A binder to a largely helical surface has to cover exposed hydrocarbon without stranding the polar and charged groups that lie among it. The ArsR family transcriptional regulator from Lysinibacillus posed this problem for a nanobody, with leucines and isoleucines set among glutamines, arginines and acids. All structures and binding effects described here came from computation, not experiment.

Target sequence: MTQSAVKYDVFQAIADPTRRNILQILAASDRPISNISEHFAISRTAVVKHLKILEQAELISAEKKGREKIYTLHSERLQEIEDWLQRMVEED

Starting nanobody: EVQLVESGGGVVQPGGSLRLSCVASRIISGIPFLAWYRQTPGNQRDWLATIGFLGRENYADSVKGRFTVSRDNAKNTVYLQMNSLRPEDTALYYCRDLFGGYWGQGTLVTVSS

Predicted complex (target, then binder):
Amino acid sequence: MTQSAVKYDVFQAIADPTRRNILQILAASDRPISNISEHFAISRTAVVKHLKILEQAELISAEKKGREKIYTLHSERLQEIEDWLQRMVEED
Amino acid sequence: EVQLVESGGGVVQPGGSLRLSCVASRIISGIPFLAWYRQTPGNQRDWLATIGFLGRENYADSVKGRFTVSRDNAKNTVYLQMNSLRPEDTALYYCRDLFGGYWGQGTLVTVSS
């Protein structure tokens, strides 16, 4: 767990509010890029840049399903963040 | 910037119940990593409960079994259900966004006979 967190720096990936909102959208269901981008006032190109950062941190992945590229949340990486933060809270 | 607003505090008799709410701003909508704390006069804030991105709950031993944290993502709200309240639960209750480090303003709970 510590190794994966050091390698991909998950906290840097989720520091941005837009990227946190993308994760919220994907926690409800898998989605194509067009659906994700509809939630934001920024360009589709900017949304793709955010998605690449989240993919590099292994928080999401993409899979082609029919004619669409569908993004999916990886809950295991989120659990690493939660474990670290919970430890900080308990250490007061 | 994140803004948190607690509500639901009030005066209740020992053994009673209250439900606190923490409403988060749109900036952190959806999947907050939120914690509840309380503070008594002359003391630092004590951690009580945490609810994570995916709904994982953690509790301090002092409240385990009496307090329950929950979340309604559609309303961007986290709740703290407090049961079997005791006079020592009298405190100012805060929610905190653990990613941003922001605190709410607090809601007062008074448990008195």

Residues are numbered sequentially along each chain, not by an antibody scheme. Each round edited the working design, the best so far, and was judged against it.

Round 1 introduced G100L in CDR3, which was computed to be favorable. The glycine had made no lasting contact, whereas the leucine lay against target R20, N21 and Q24, probably covering the hydrocarbon portions of these polar side chains. The nanobody settled differently, and its I31 and D97 gained hydrogen bonds to target Q24. The edit was kept.

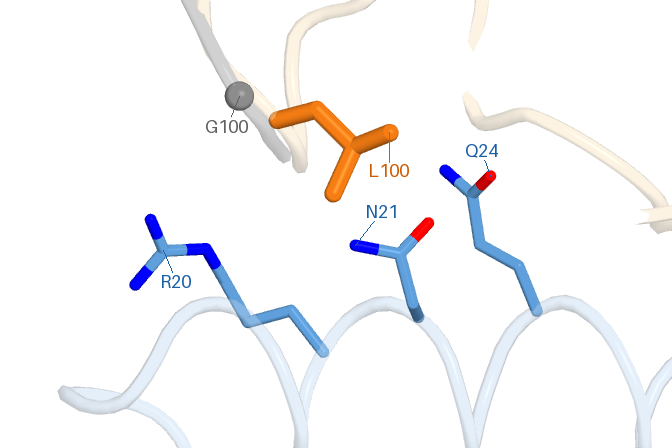
G100L near target R20, N21 and Q24, with the old side chain gray, the new one orange and target residues blue. Dashes in these pictures mark polar contacts in a single prediction; the text follows the consensus of the predictions, so the two can differ.

In round 2, D97E and F99Y in CDR3 together ranked lower. Binder F99 had occupied a mostly nonpolar patch formed by target I14, R20, L23, Q24, I81 and L85. In a changed pose, the tyrosine sat by target F11, I14 and A15, hydrogen bonding to the F11 backbone, while the longer acid lost the bond to target Q24.

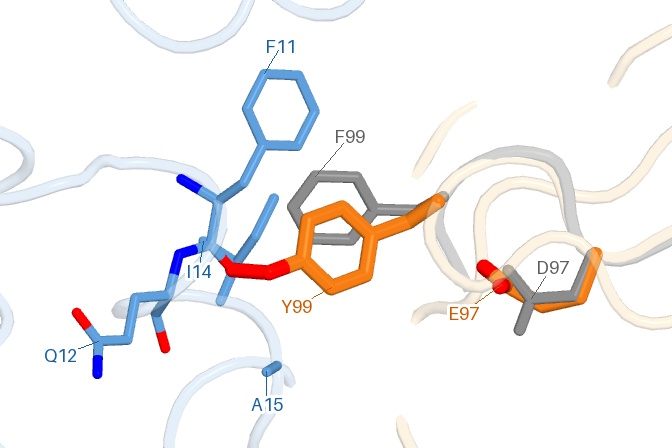
F99Y and D97E, with target F11, Q12, I14 and A15.

Round 3 paired G52N with F53G in CDR2 and was predicted to be very harmful. The asparagine gained a hydrogen bond to target E82, but position 53 gave up its backbone bond to that residue and its cover of target L78. A new polar contact apparently could not replace these.

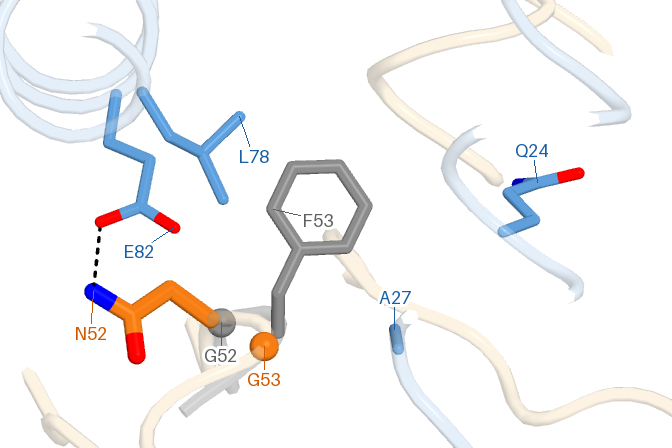
F53G and G52N, with target Q24, A27, L78 and E82.

I28D in CDR1 and F99N, tried in round 4, ranked far lower. The aspartate lost the isoleucine's contact with target H39, and the asparagine only grazed target R20 as the binder moved. Both edits exchanged nonpolar packing for small polar groups, so either could have been responsible.

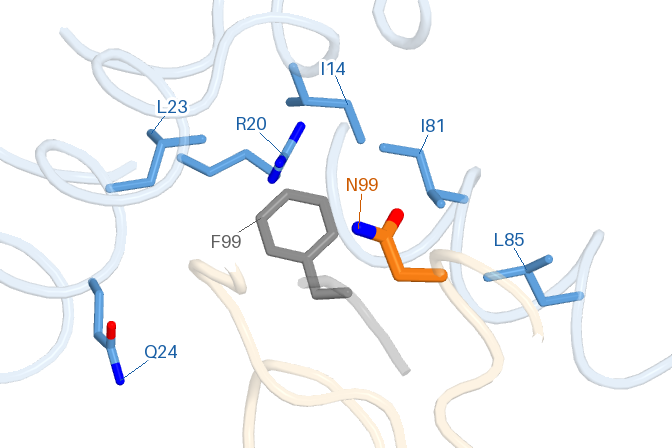
F99N, with target I14, R20, L23, Q24, I81 and L85.

Round 5 made the CDR2 edit R56G, computed to be strongly unfavorable. The arginine had formed a salt bridge with target D83, and glycine offered nothing in its place. Since the edit stood alone, it suggested that a positive charge beside this acidic stretch mattered, although added loop flexibility may also have contributed.

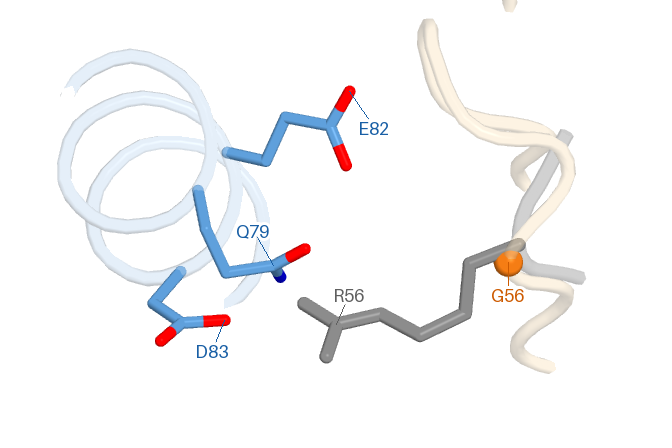
R56G, with target Q79, E82 and D83.

For F99D, in round 6, the prediction was one of substantial harm. The aspartate kept none of the phenylalanine's contacts, and the nanobody repositioned. Burying a carboxylate among the target's aliphatic side chains would mean stripping away its water, a likely reason that it stayed clear.

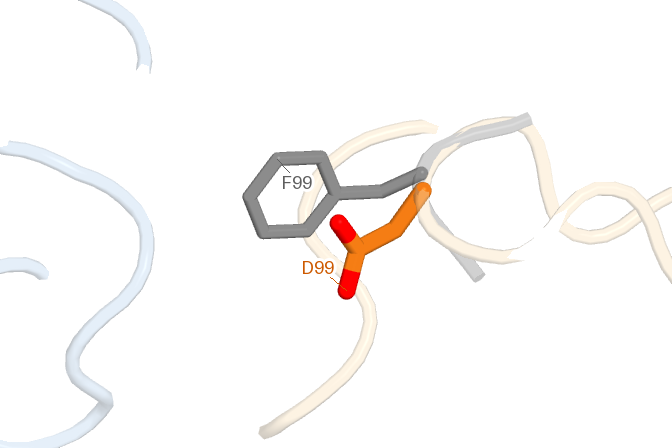
F99D, with the old binder laid onto the new pose and no target residue near enough to draw.

Round 7 combined I31G in CDR1 with L100F, and the variant ranked far lower. Binder position 31 lost its backbone bond to target Q24 and its packing against A27 and A28. The phenylalanine reached only target R20, so the larger side chain engaged less of the helix than leucine had.

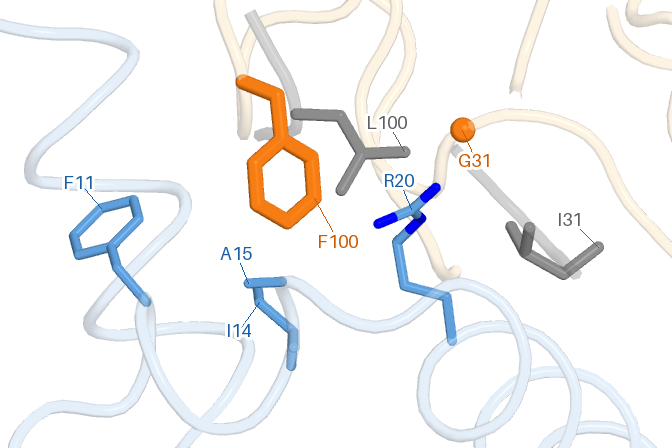
L100F and I31G, with target F11, I14, A15 and R20.

R56L and L100A, the edits of round 8, were computed to be highly unfavorable. No reliable binding arrangement emerged, so new contacts could not be read. The pair removed the charge that had met target D83 and shortened the side chain that had covered target R20, N21 and Q24.

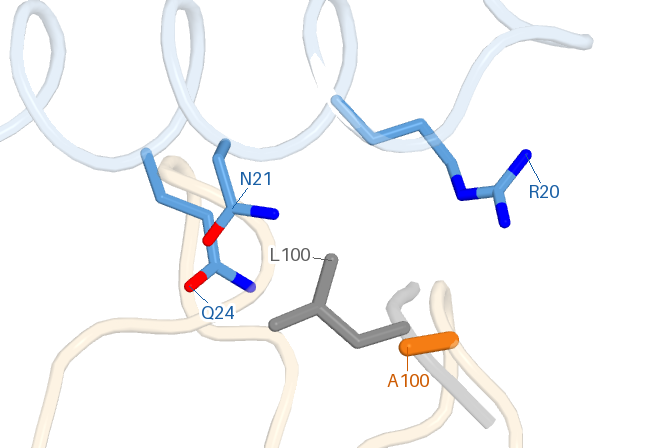
L100A overlaid on the earlier pose, with target R20, N21 and Q24.

With I28Q and F99L, round 9 ranked lower. The glutamine left target H39, and in an altered pose the leucine met target F11 and I14 instead of the broader patch under the phenylalanine. Nonpolar character at binder position 99 was perhaps not sufficient, though the accompanying edit clouded that inference.

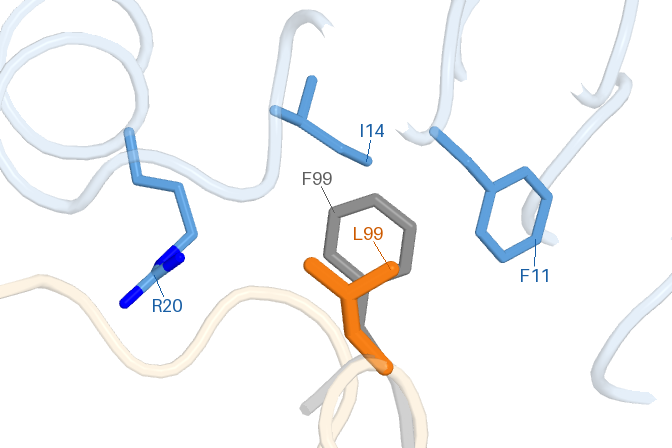
F99L, with target F11, I14 and R20.

Round 10 brought P32L in CDR1 and L54D in CDR2, a pair predicted to be helpful. Where proline had only brushed target Q24, leucine rested against L23, Q24 and A27. The aspartate hydrogen bonded to target Q79, although it lay near the like charge of target E82. The backbone bond to target Q24 passed from binder I31 to G30, and the backbone of binder I28 bonded to target R31. Both edits were carried forward, their separate contributions unknown.

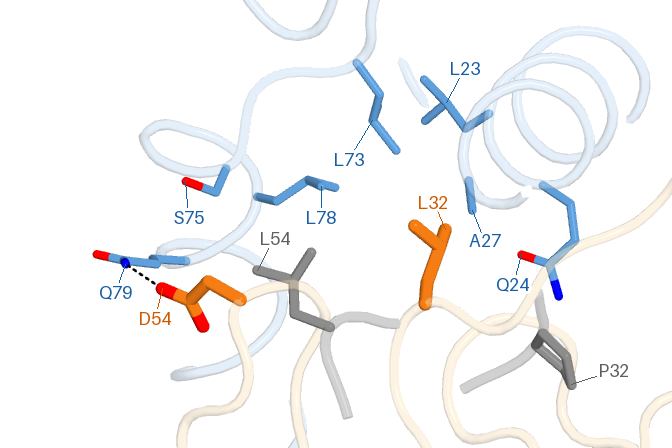
L54D and P32L, with target L23, Q24, A27, L73, S75, L78 and Q79.

In round 11, the CDR2 edits T50Q and F53I ranked much lower. The glutamine preserved the threonine's hydrogen bond to target Q86. The isoleucine, however, touched only target A27, where the ring had also spanned L73, S75 and L78. A side chain branched close to the backbone may have lacked the necessary reach.

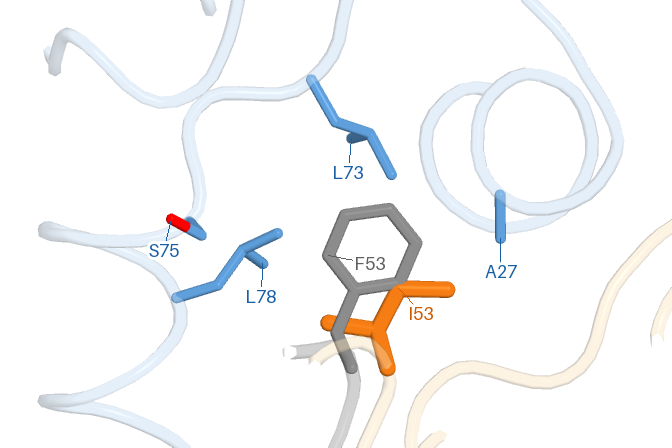
F53I, with target A27, L73, S75 and L78.

Round 12 joined S29Y in CDR1 to F99I and was computed to be favorable. The tyrosine lay across target Q24 and I25, adding packing where serine had offered little. The isoleucine met target L78 and I81, an aliphatic match, while giving up I14, R20 and L23. Binder D97 lost its bond to target Q24, which was evidently dispensable here. Both edits entered the working design.

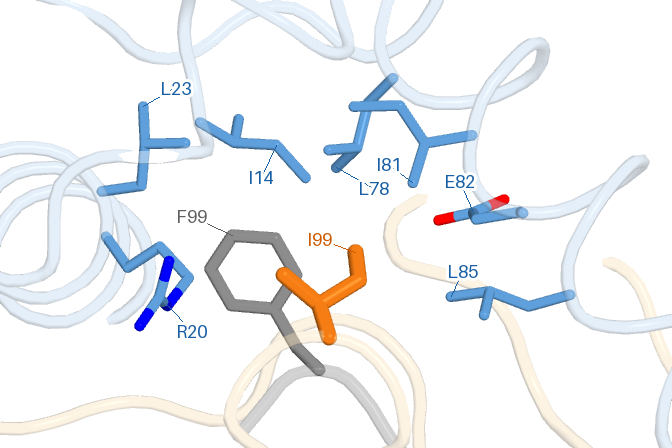
F99I, with target I14, R20, L23, L78, I81, E82 and L85.

The reversion I99F, made with Y102N in CDR3 in round 13, ranked lower. The ring recovered target I14, R20 and L23, but binder F53 lost its backbone bond to target E82, and position 102 lost a marginal contact with target N21. Isoleucine may have suited the remodelled interface better, but the second edit prevented a clean comparison.

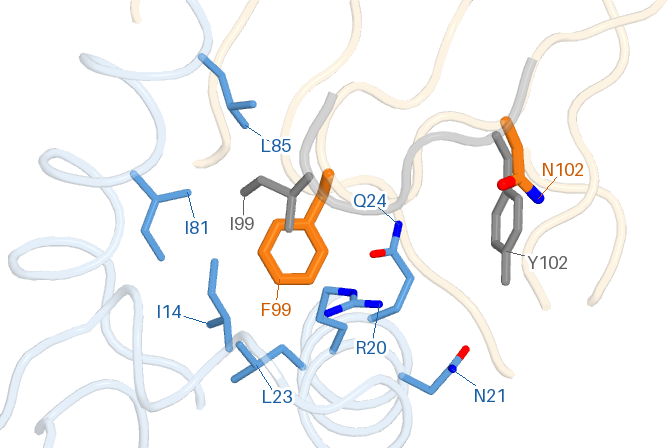
I99F and Y102N, with target I14, R20, N21, L23, Q24, I81 and L85.

Round 14 tested L32Y with N58S in CDR2, and the pair was predicted to be severely harmful. The complex could not be modelled with confidence. Tyrosine may have been too bulky for the leucine's place against target L23 and A27, and serine too short to keep the asparagine's contact with target Q86.

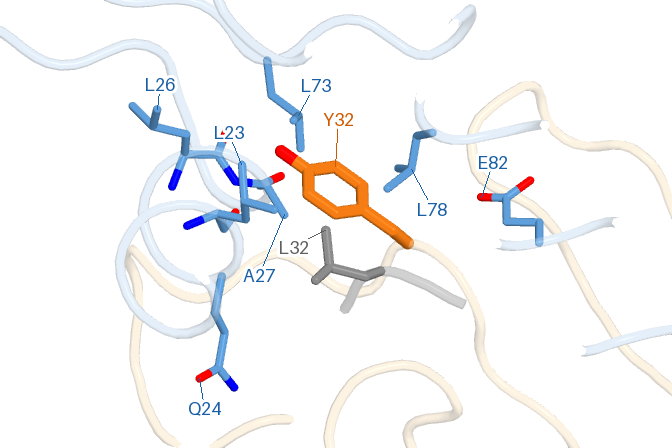
L32Y overlaid on the earlier pose, with target L23, Q24, L26, A27, L73, L78 and E82.

I31M and L32W followed in round 15 and ranked far lower. The methionine found no stable partner. The tryptophan left target A27 but touched L23 and L78 and hydrogen bonded to E82, while binder V2, T50 and D54 each lost packing. Crowding by the large ring was plausible, but the contacts did not fully explain so large a drop.

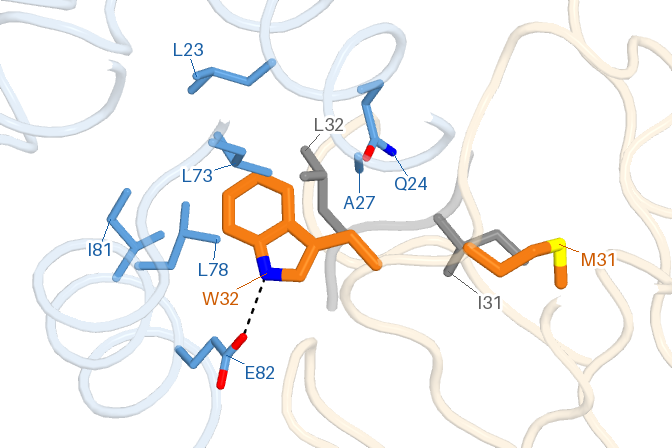
L32W and I31M, with target L23, Q24, A27, L73, L78, I81 and E82.

Round 16 made F53L and Y102I, which were predicted to be harmless but brought no gain. The leucine lost target A27 yet retained L73, S75, L78 and the backbone bond to E82, suggesting that an aromatic ring was not essential. Binder position 102 remained peripheral. The working design was left unchanged.

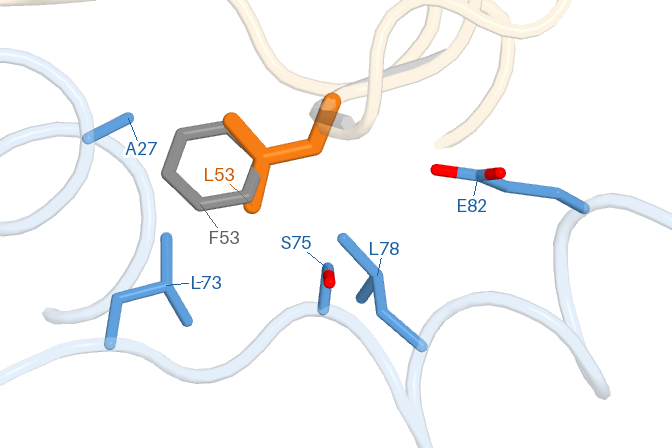
F53L, with target A27, L73, S75, L78 and E82.

The best design was therefore that of round 12, carrying S29Y, P32L, L54D, F99I and G100L. It ranked far higher than the starting nanobody, and its interface was predicted with confidence.

Final sequence: EVQLVESGGGVVQPGGSLRLSCVASRIIYGILFLAWYRQTPGNQRDWLATIGFDGRENYADSVKGRFTVSRDNAKNTVYLQMNSLRPEDTALYYCRDLILGYWGQGTLVTVSS

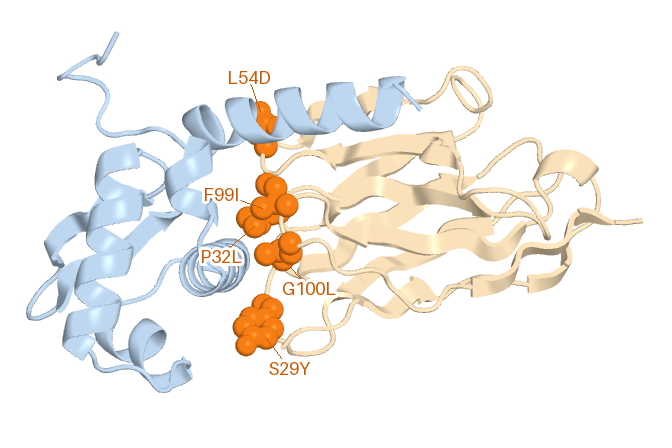
The final complex, with the target pale blue, the binder pale orange and side chains that differ from the start as orange spheres.

For this target, the predictions favored well-fitted nonpolar side chains flanked by polar anchors. The clearest evidence, from single edits, supported leucine at binder position 100 against target R20 and Q24, arginine at 56 beside target E82 and D83, and a hydrophobic residue over an acid at 99, where isoleucine finally met target L78 and I81. Paired edits supported leucine at 32 against target L23 and A27, tyrosine at 29 over target Q24 and I25, and phenylalanine or leucine at 53 across target L73, S75 and L78. Binder D54 was accommodated beside target Q79, and I28 held its place against target H39. Binder F33, W47, T50, N58 and L98 covered the target helix from E82 to E90, though none was edited alone. The predictions disfavored losing the charge at 56 and, with less certainty where edits were paired, polar residues at 28 or 99, large aromatics at 32, glycine or isoleucine at 53, and alanine or phenylalanine at 100.